# A minibinder against a DUF3088 domain-containing protein

The target is a DUF3088 domain-containing protein, or possibly one domain of it.

Target sequence: MSRDKLFLIEPGFQDAQKPGERFVCPHCNQVEGLLSAFPDLATRLDVERIPFARPRKPVIALLGEDNQSLPLLILGKEAPIPADAEHYGENAFVNTTARILELLSERHGFPRLHE

Starting minibinder: SSFEEELKDLLKRLQKAMRGDEDPEEERELRRQLREFARENRGNAEEIIRITREFLPDDPFIEEVIRILERVFRGG

Structure prediction before any mutation:
């Protein structure tokens, strides 16, 4: 794939074990905050929001069953692949929230998290 | 038993990670630890599967965990 692809758990998701409630994933929500605040930058990415429930078939199709946790960034070929990326087949990805935020800044110009 | 206690601890931590309570990287590490546990205890495959099904709730997470274990027990 040429563009960076970001998988996030759909905000307001339902959990079958806690019926009647809606949730946000706290890790995905950090990324959602940047996408919402900087919508012009967000158009540079392919963003896919998927249900909380497993199996997460769109993710499995690209990265296999062992790499279903979100948020997840699959690195496109428009820019160099960082040396620390994980690999599944031909796909390179990062799955650490802090690292995703760093790469969004470096590759797309999102502001960095204030420390 | 220490064996049963270790298994239940891994299952509980993996379930929490799969629910998104931890950073996403934690799930991958716990999957690795569960596979290692299964390899080290291959002689107890039937008991491990039984405990897993009895300990976790009856939902999609249980079947995914069972697949992890079965891959180890079948594939070596």
């Amino acid at each position: 794939m040429s563009r960076d692809k970001l998988f996030l758990i759909e905000p307001g998701f339902q959990d079958a074990q806690k019926p009647g409630e809606r949730f946000v994933c706290p890790h995905c929500n950090q990324v959602e905050g940047l996408l919402s605040a900087f919508p012009d930058l967000a158009t540079r990415l392919d963003v896919e929001r998927i249900p909380f429930a497993r199996p997460r078939k769109p993710v499995i199709a690209l990265l296999g069953e062992d790499n279903q946790s979100l948020p997840l960034l699959i690195l496109g070929k428009e820019a160099p692949i960082p040396a620390d990326a994980e690999h599944y087949g031909e796909n390179a990805f990062v799955n650490t929230t802090a690292r995703i935020l760093e790469l969004l800044s470096e590759r797309h110009g999102f502001p960095r998290l204030h420390e | 038993s220490s064996f049963e206690e270790e298994l239940k601890d891994l299952l509980k931590r993996l379930q929490k990670a799969m629910r998104g309570d931890e950073d996403p990287e934690e799930e991958r590490e716990l999957r690795r630890q569960l596979r290692e546990f299964a390899r080290e205890n291959r002689g107890n495959a039937e008991e491990i599967i039984r405990i897993t099904r009895e300990f976790l709730p009856d939902d999609p997470f249980i079947e995914e965990v069972i697949r992890i274990l079965e891959r180890v027990f079948r594939g070596g």

All structures and binding effects described here are computed predictions, not experimental measurements.

## Contacts around target Arg54 and Asp66

The first mutation, E64D, shortens a glutamate in binder helix 4 that forms a salt bridge with target Arg54 and a hydrogen bond with target Gln68. In silico, E64D should greatly raise affinity for the target. Asp64 keeps the hydrogen bond and packs against target Arg54 and Pro55, while binder Asp21 gains salt bridges to target Arg54 and Arg56 and a bond to the target's Leu70 backbone. The shorter acid may free Arg54 to pair with Asp21. This variant becomes the parent, the design on which further mutations are made.

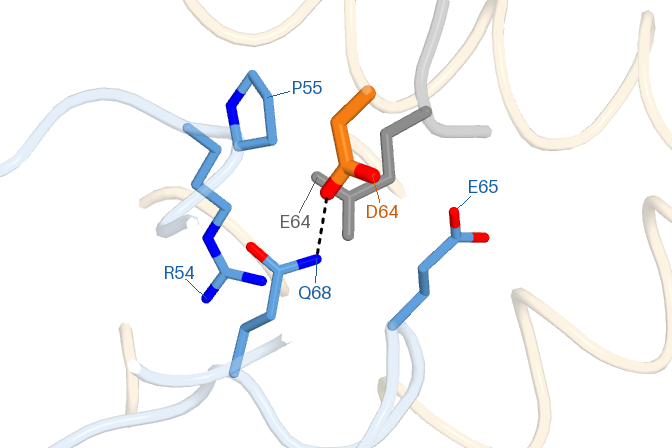
E64D beside target Arg54, Pro55, Glu65 and Gln68, with the old side chain gray, the new one orange and target residues blue. In every panel, a dashed line is a polar contact in that particular model; the text counts only contacts that most of the models share.

M18W replaces a methionine in binder helix 1 that rests on target Arg54 and hydrogen-bonds to it through the backbone. The binder with M18W should bind less avidly than the parent. Trp18 retains both interactions, but the binder shifts and its Asp21 loses the newly acquired contacts. The rigid indole is probably too bulky here, and Met18 stays.

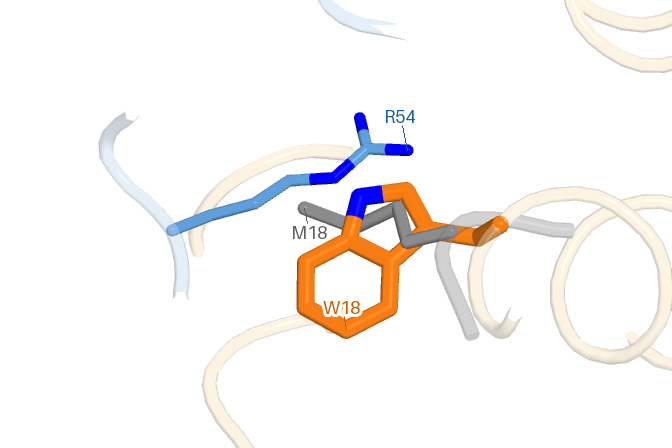
M18W beside target Arg54.

In binder helix 2, R35Q removes an arginine that pairs with target Asp66. Introducing R35Q sharply lowers predicted affinity. Gln35 only grazes Asp66, and the binder again moves at the expense of its Asp21 contacts. A shorter, neutral side chain apparently cannot anchor this side of the interface.

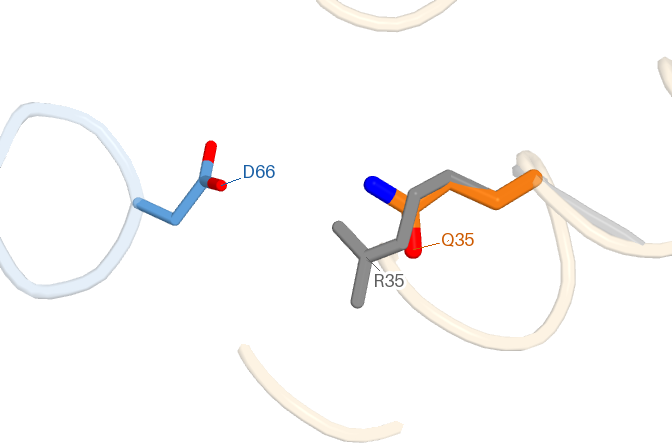
R35Q near target Asp66, with the old binder laid onto the new pose.

F61L exchanges a ring in binder helix 4 that lies against target Phe52, Ala53 and Arg54. For the F61L variant, computed affinity holds roughly steady. Leu61 packs only on Arg54 but forms a backbone-to-backbone hydrogen bond with it, which may offset the lost packing. The parent is unchanged.

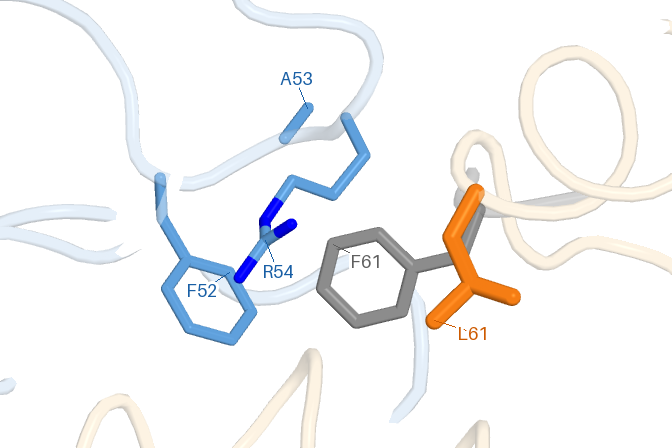
F61L beside target Phe52, Ala53 and Arg54.

F61H places an imidazole against the same target residues. In silico, F61H should raise affinity substantially. His61 preserves the packing of phenylalanine and adds a side-chain hydrogen bond to the target's Arg54 backbone. A flat ring that also satisfies a polar group seems to suit this surface, even though binder Arg31 loses its salt bridge to target Asp66. F61H is carried forward.

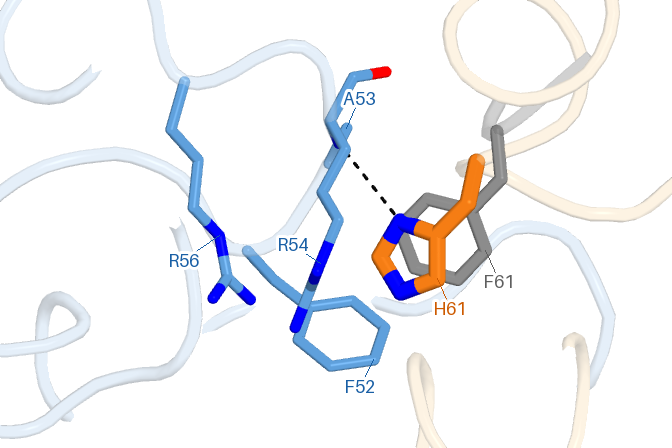
F61H beside target Phe52, Ala53, Arg54 and Arg56.

## The binder's loops and their flanking helices

D21E/R67M lengthens the binder loop acid that engages target Arg54, Arg56 and Leu70, and replaces a helix 4 arginine that touches target Pro55 and pairs with target Glu65. The binder with D21E/R67M should bind more avidly than the parent. Glu21 keeps the aspartate's interactions, adds a hydrogen bond to target Ser69 and packs on target Ile9 and Cys25. Met67 rests on Glu65, and binder Arg31 regains its salt bridge. Glutamate's longer reach is a plausible cause, but the mutations are not separated here. Both enter the parent.

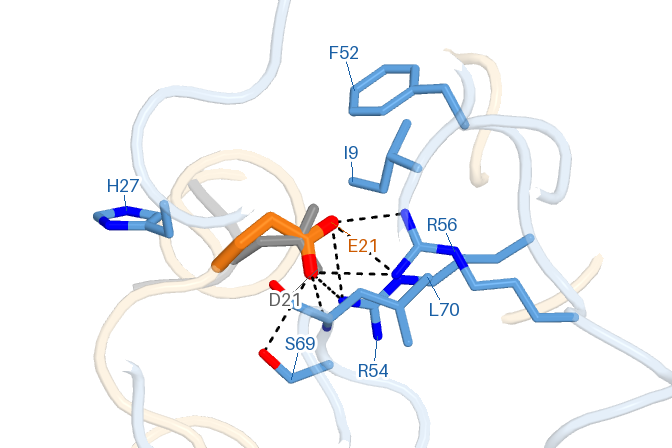
D21E among target Ile9, His27, Phe52, Arg54, Arg56, Ser69 and Leu70.

P60F/D64Y alters binder Pro60, which packs on target Phe52 and Ala53 and shares a backbone hydrogen bond with target Arg54, together with binder Asp64, beside target Arg54, Pro55 and Gln68. Introducing the pair greatly lowers modelled affinity. Phe60 reaches target Ala16 but loses the backbone bond, while Tyr64 keeps the aspartate's partners without its charge. Lost loop rigidity, lost charge or added bulk could each be responsible.

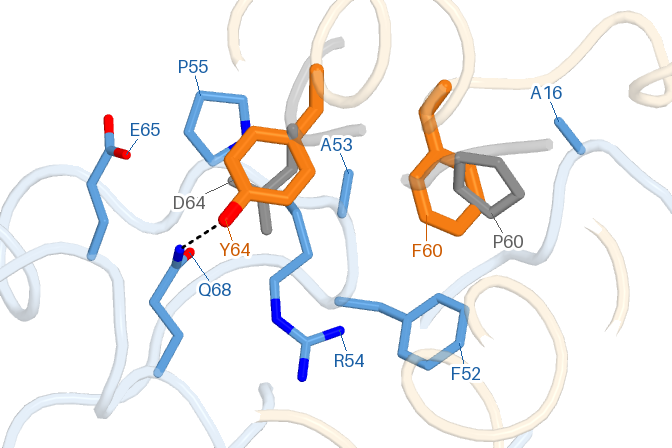
P60F/D64Y beside target Ala16, Phe52, Ala53, Arg54, Pro55, Glu65 and Gln68.

E21A/R28E truncates binder Glu21, the partner of target Arg54 and Arg56, and reverses the charge of binder Arg28, which contacts target Asp66, Asn67 and Glu86 from helix 2. For this variant, predicted affinity declines steeply, and no reliable binding mode emerges. Either change could do harm, since alanine cannot pair with the arginines and Glu28 would face other acids.

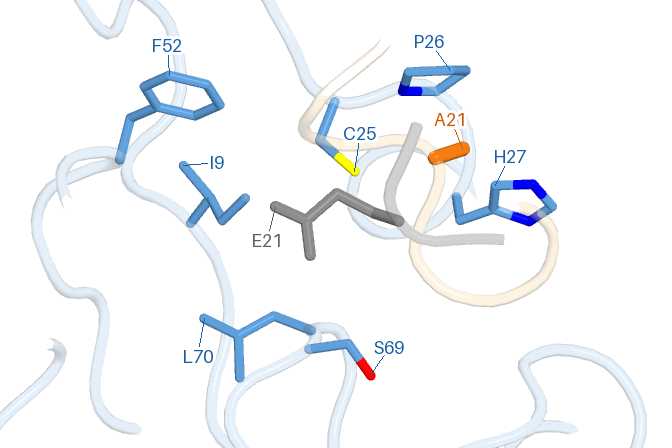
E21A near target Ile9, Cys25, Pro26, His27, Phe52, Ser69 and Leu70.

R31Q neutralizes a helix 2 arginine that pairs with target Asp66 and hydrogen-bonds to the target's Glu65 backbone, though it also lies near the like-charged target Arg54. In silico, R31Q should lower affinity severely. The binder can no longer be placed with confidence, suggesting that this arginine's hold on the acidic loop outweighs any repulsion.

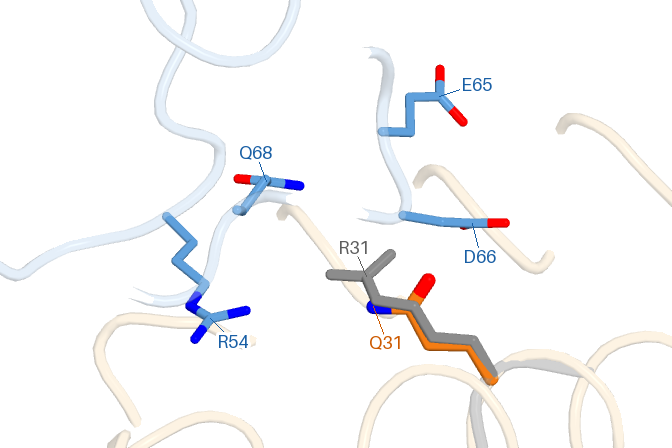
R31Q near target Arg54, Glu65, Asp66 and Gln68, with the variant laid onto the earlier design's pose.

H61F restores the original ring where binder His61 packs on target Phe52, Ala53 and Arg54 and bonds to the Arg54 backbone. The binder with H61F should bind far less avidly than the parent. The hydrogen bond and Ala53 contact disappear, the binder shifts, and its Glu21 leaves target Ile9 and Cys25. This reversal supports the idea that histidine's polar ring helps fix the orientation.

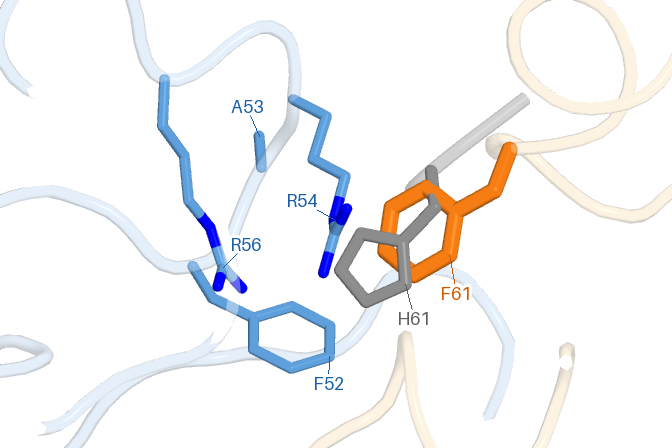
H61F beside target Phe52, Ala53, Arg54 and Arg56.

E21L/D64E makes binder position 21 hydrophobic, removing the acid that bridges target Arg54 and Arg56, and lengthens binder Asp64 beside target Pro55 and Gln68. Introducing these mutations markedly lowers predicted affinity and leaves the complex uncertain. Leucine cannot form salt bridges, but Glu64 has already fared worse than aspartate, so the loss cannot be assigned to either alone.

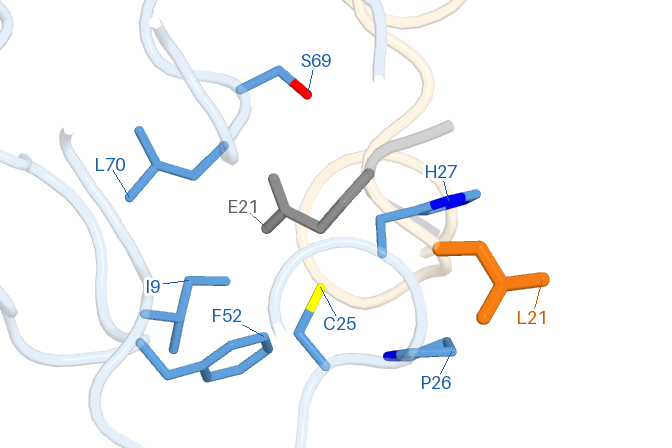
E21L near target Ile9, Cys25, Pro26, His27, Phe52, Ser69 and Leu70.

E21D/R28Q shortens binder Glu21, which extends to target Ile9, Cys25 and Ser69, and neutralizes binder Arg28, the partner of target Glu86. For this variant, computed affinity falls a long way. Asp21 still binds the target's arginines and Leu70 backbone but gives up the more distant contacts. Gln28 holds target Asn67 while losing Asp66 and Glu86. Both reach and charge may therefore matter.

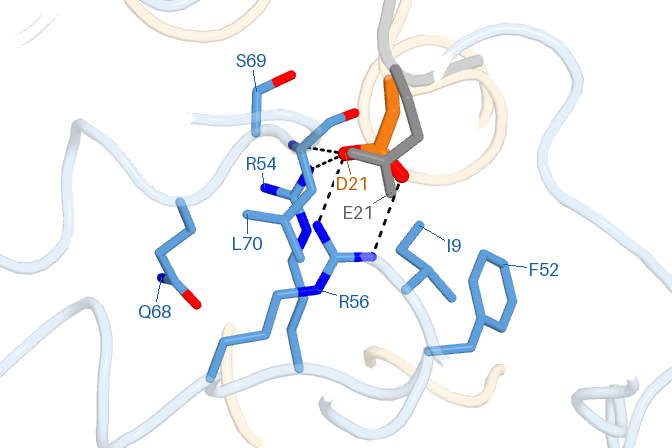
E21D among target Ile9, Phe52, Arg54, Arg56, Gln68, Ser69 and Leu70.

M18F/D59E changes binder Met18, against target Arg54, and the binder loop residue Asp59, against target Gln17. In silico, the pair should lower affinity greatly. Phe18 packs on Arg54 without the backbone hydrogen bond, Glu59 finds no stable partner, and the binder moves, breaking the salt bridge from its Arg19 to target Asp15. The shift recalls M18W, although D59E may contribute.

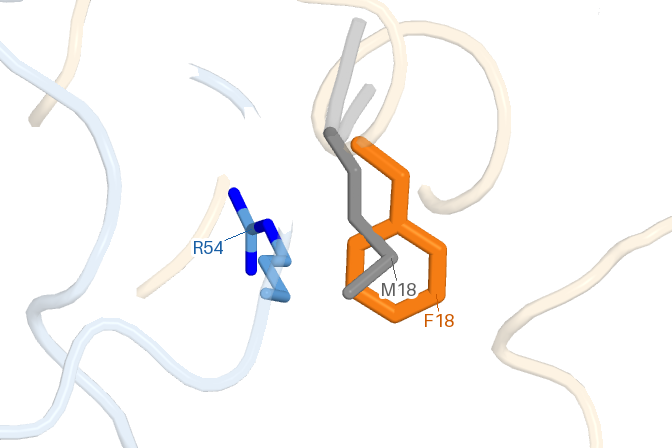
M18F beside target Arg54.

## Contacts from target Ser69 to the Gln17 and Arg54 loops

P24L replaces the proline that opens binder helix 2 and nestles against target Ser69 and Asn95. The binder with P24L should bind much less avidly than the parent, and its placement becomes unreliable. Proline probably provides both a compact fit and a well-defined start to the helix, just after the Glu21 loop.

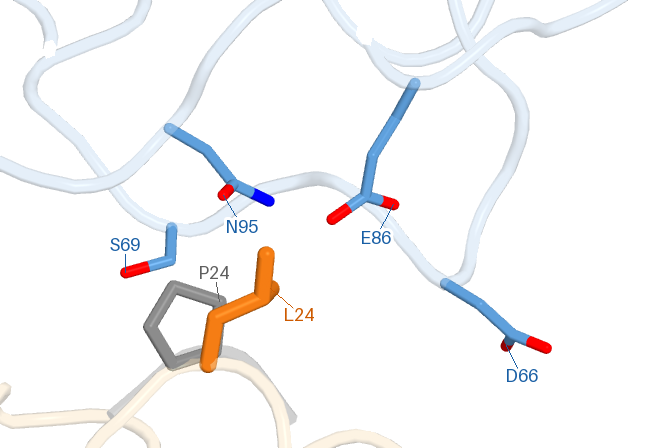
P24L near target Asp66, Ser69, Glu86 and Asn95, with the variant laid onto the earlier design's pose.

R19L/P24D puts an acid at that same site and removes binder Arg19, which pairs with target Asp15 and hydrogen-bonds to target Gln17 while lying close to target Lys18. Introducing R19L/P24D strongly lowers predicted affinity, again without a dependable complex. Losing the proline might suffice, so the cost of R19L remains unknown.

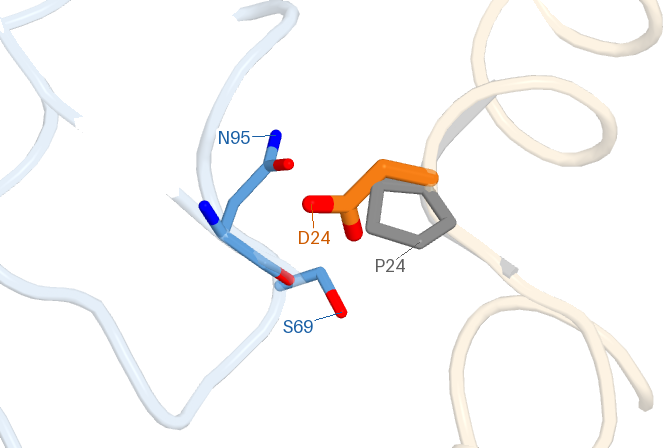
P24D near target Ser69 and Asn95, with the variant laid onto the earlier design's pose.

E27S/P57V removes the salt bridge from binder helix 2 to target Arg54 and replaces a binder loop proline whose backbone bonds to target Gln17. For this variant, expected affinity drops sharply, and the binding mode is unresolved. Serine lacks glutamate's charge and length, while valine may loosen the loop. Their effects cannot be distinguished.

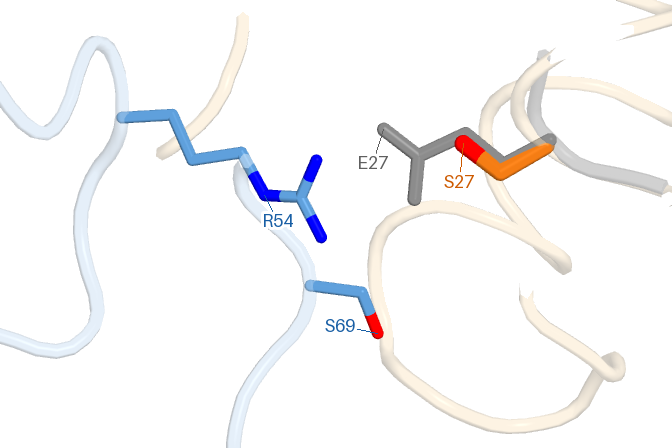
E27S near target Arg54 and Ser69, with the variant laid onto the earlier design's pose.

M18Q puts a polar side chain of similar length in place of binder Met18, against target Arg54. In silico, M18Q should leave affinity essentially unaltered. Gln18 keeps the packing and backbone hydrogen bond, although binder Pro57 and Pro60 lose their backbone bonds to the target. A slender, flexible shape seems more important here than hydrophobicity. The parent retains methionine.

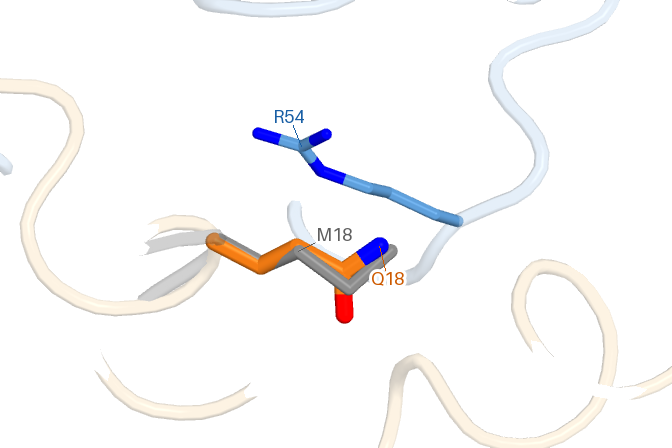
M18Q beside target Arg54.

E63R reverses a charge in binder helix 4 that makes only glancing contact with target Arg54 and Pro55. The binder with E63R should bind far less avidly than the parent, with no trustworthy placement. So little direct contact does not explain the loss, though repulsion from Arg54 is possible.

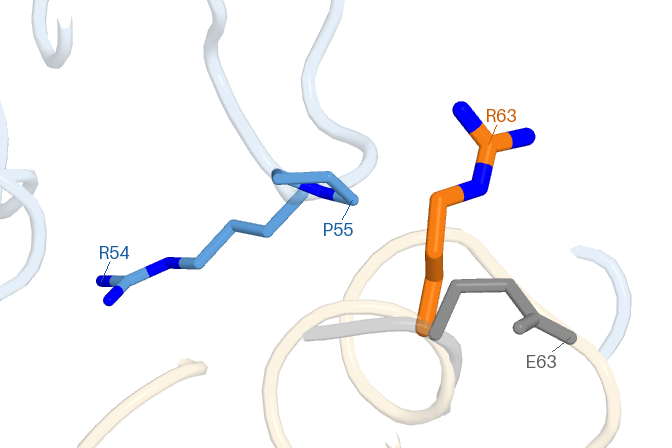
E63R near target Arg54 and Pro55, with the variant laid onto the earlier design's pose.

E21Q keeps the size of binder Glu21 but removes the charge that pairs with target Arg54 and Arg56. Introducing E21Q lowers predicted affinity. Gln21 loses the salt bridges, hydrogen bonds and packing, and merely brushes target His27. This single mutation suggests that the charge is what holds the side chain in its site.

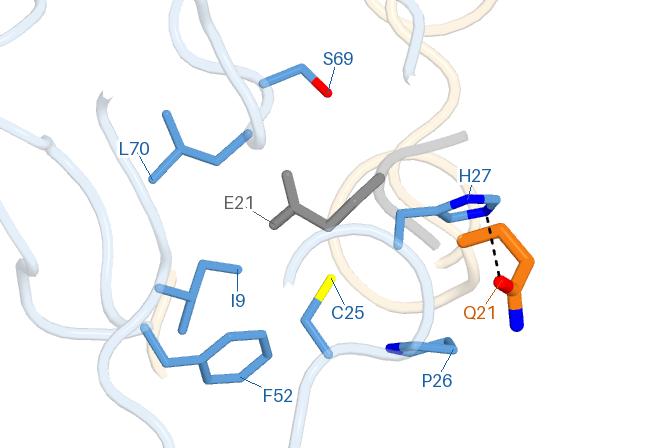
E21Q near target Ile9, Cys25, Pro26, His27, Phe52, Ser69 and Leu70.

## The interface as a whole

The best design carries D21E/F61H/E64D/R67M. It has a confidently modelled interface and is predicted to bind far more strongly than the starting minibinder.

Final sequence: SSFEEELKDLLKRLQKAMRGEEDPEEERELRRQLREFARENRGNAEEIIRITREFLPDDPHIEDVIMILERVFRGG

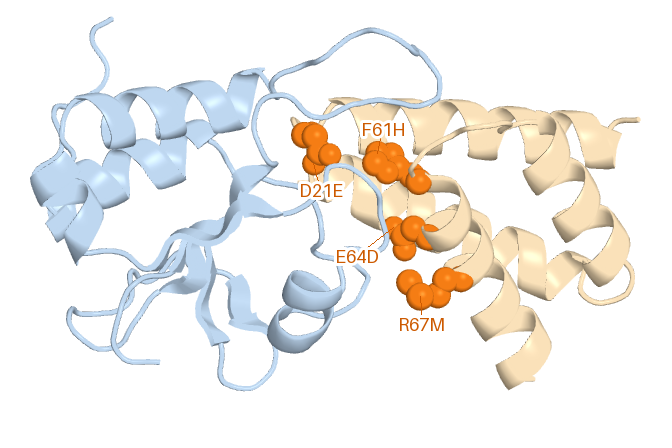
The final complex, with the target pale blue, the binder pale orange and side chains that differ from the start as orange spheres.

The predictions favor a binder organized around target Arg54. Binder position 21 needs an acid, probably glutamate, to engage Arg54 and Arg56 and reach target Ile9, Cys25 and Ser69. Histidine at 61 combines ring packing with a bond to the Arg54 backbone, and the short aspartate is preferred to glutamate at 64. Position 18 accepts a flexible methionine or glutamine.

On the target's acidic loop around Asp66, the predictions favor binder arginines at 31 and 35, with proline at 24 against target Ser69 and Asn95. Binder Arg19, Glu27, Arg28, Pro57, Asp59 and Pro60 are reasonable to keep, as is Met67, although the evidence for each comes only from paired mutations. The changes to avoid are aromatic bulk at 18, loss of charge at 21, 31 or 35, replacement of Pro24, a purely hydrophobic side chain at 61 and a positive charge at 63.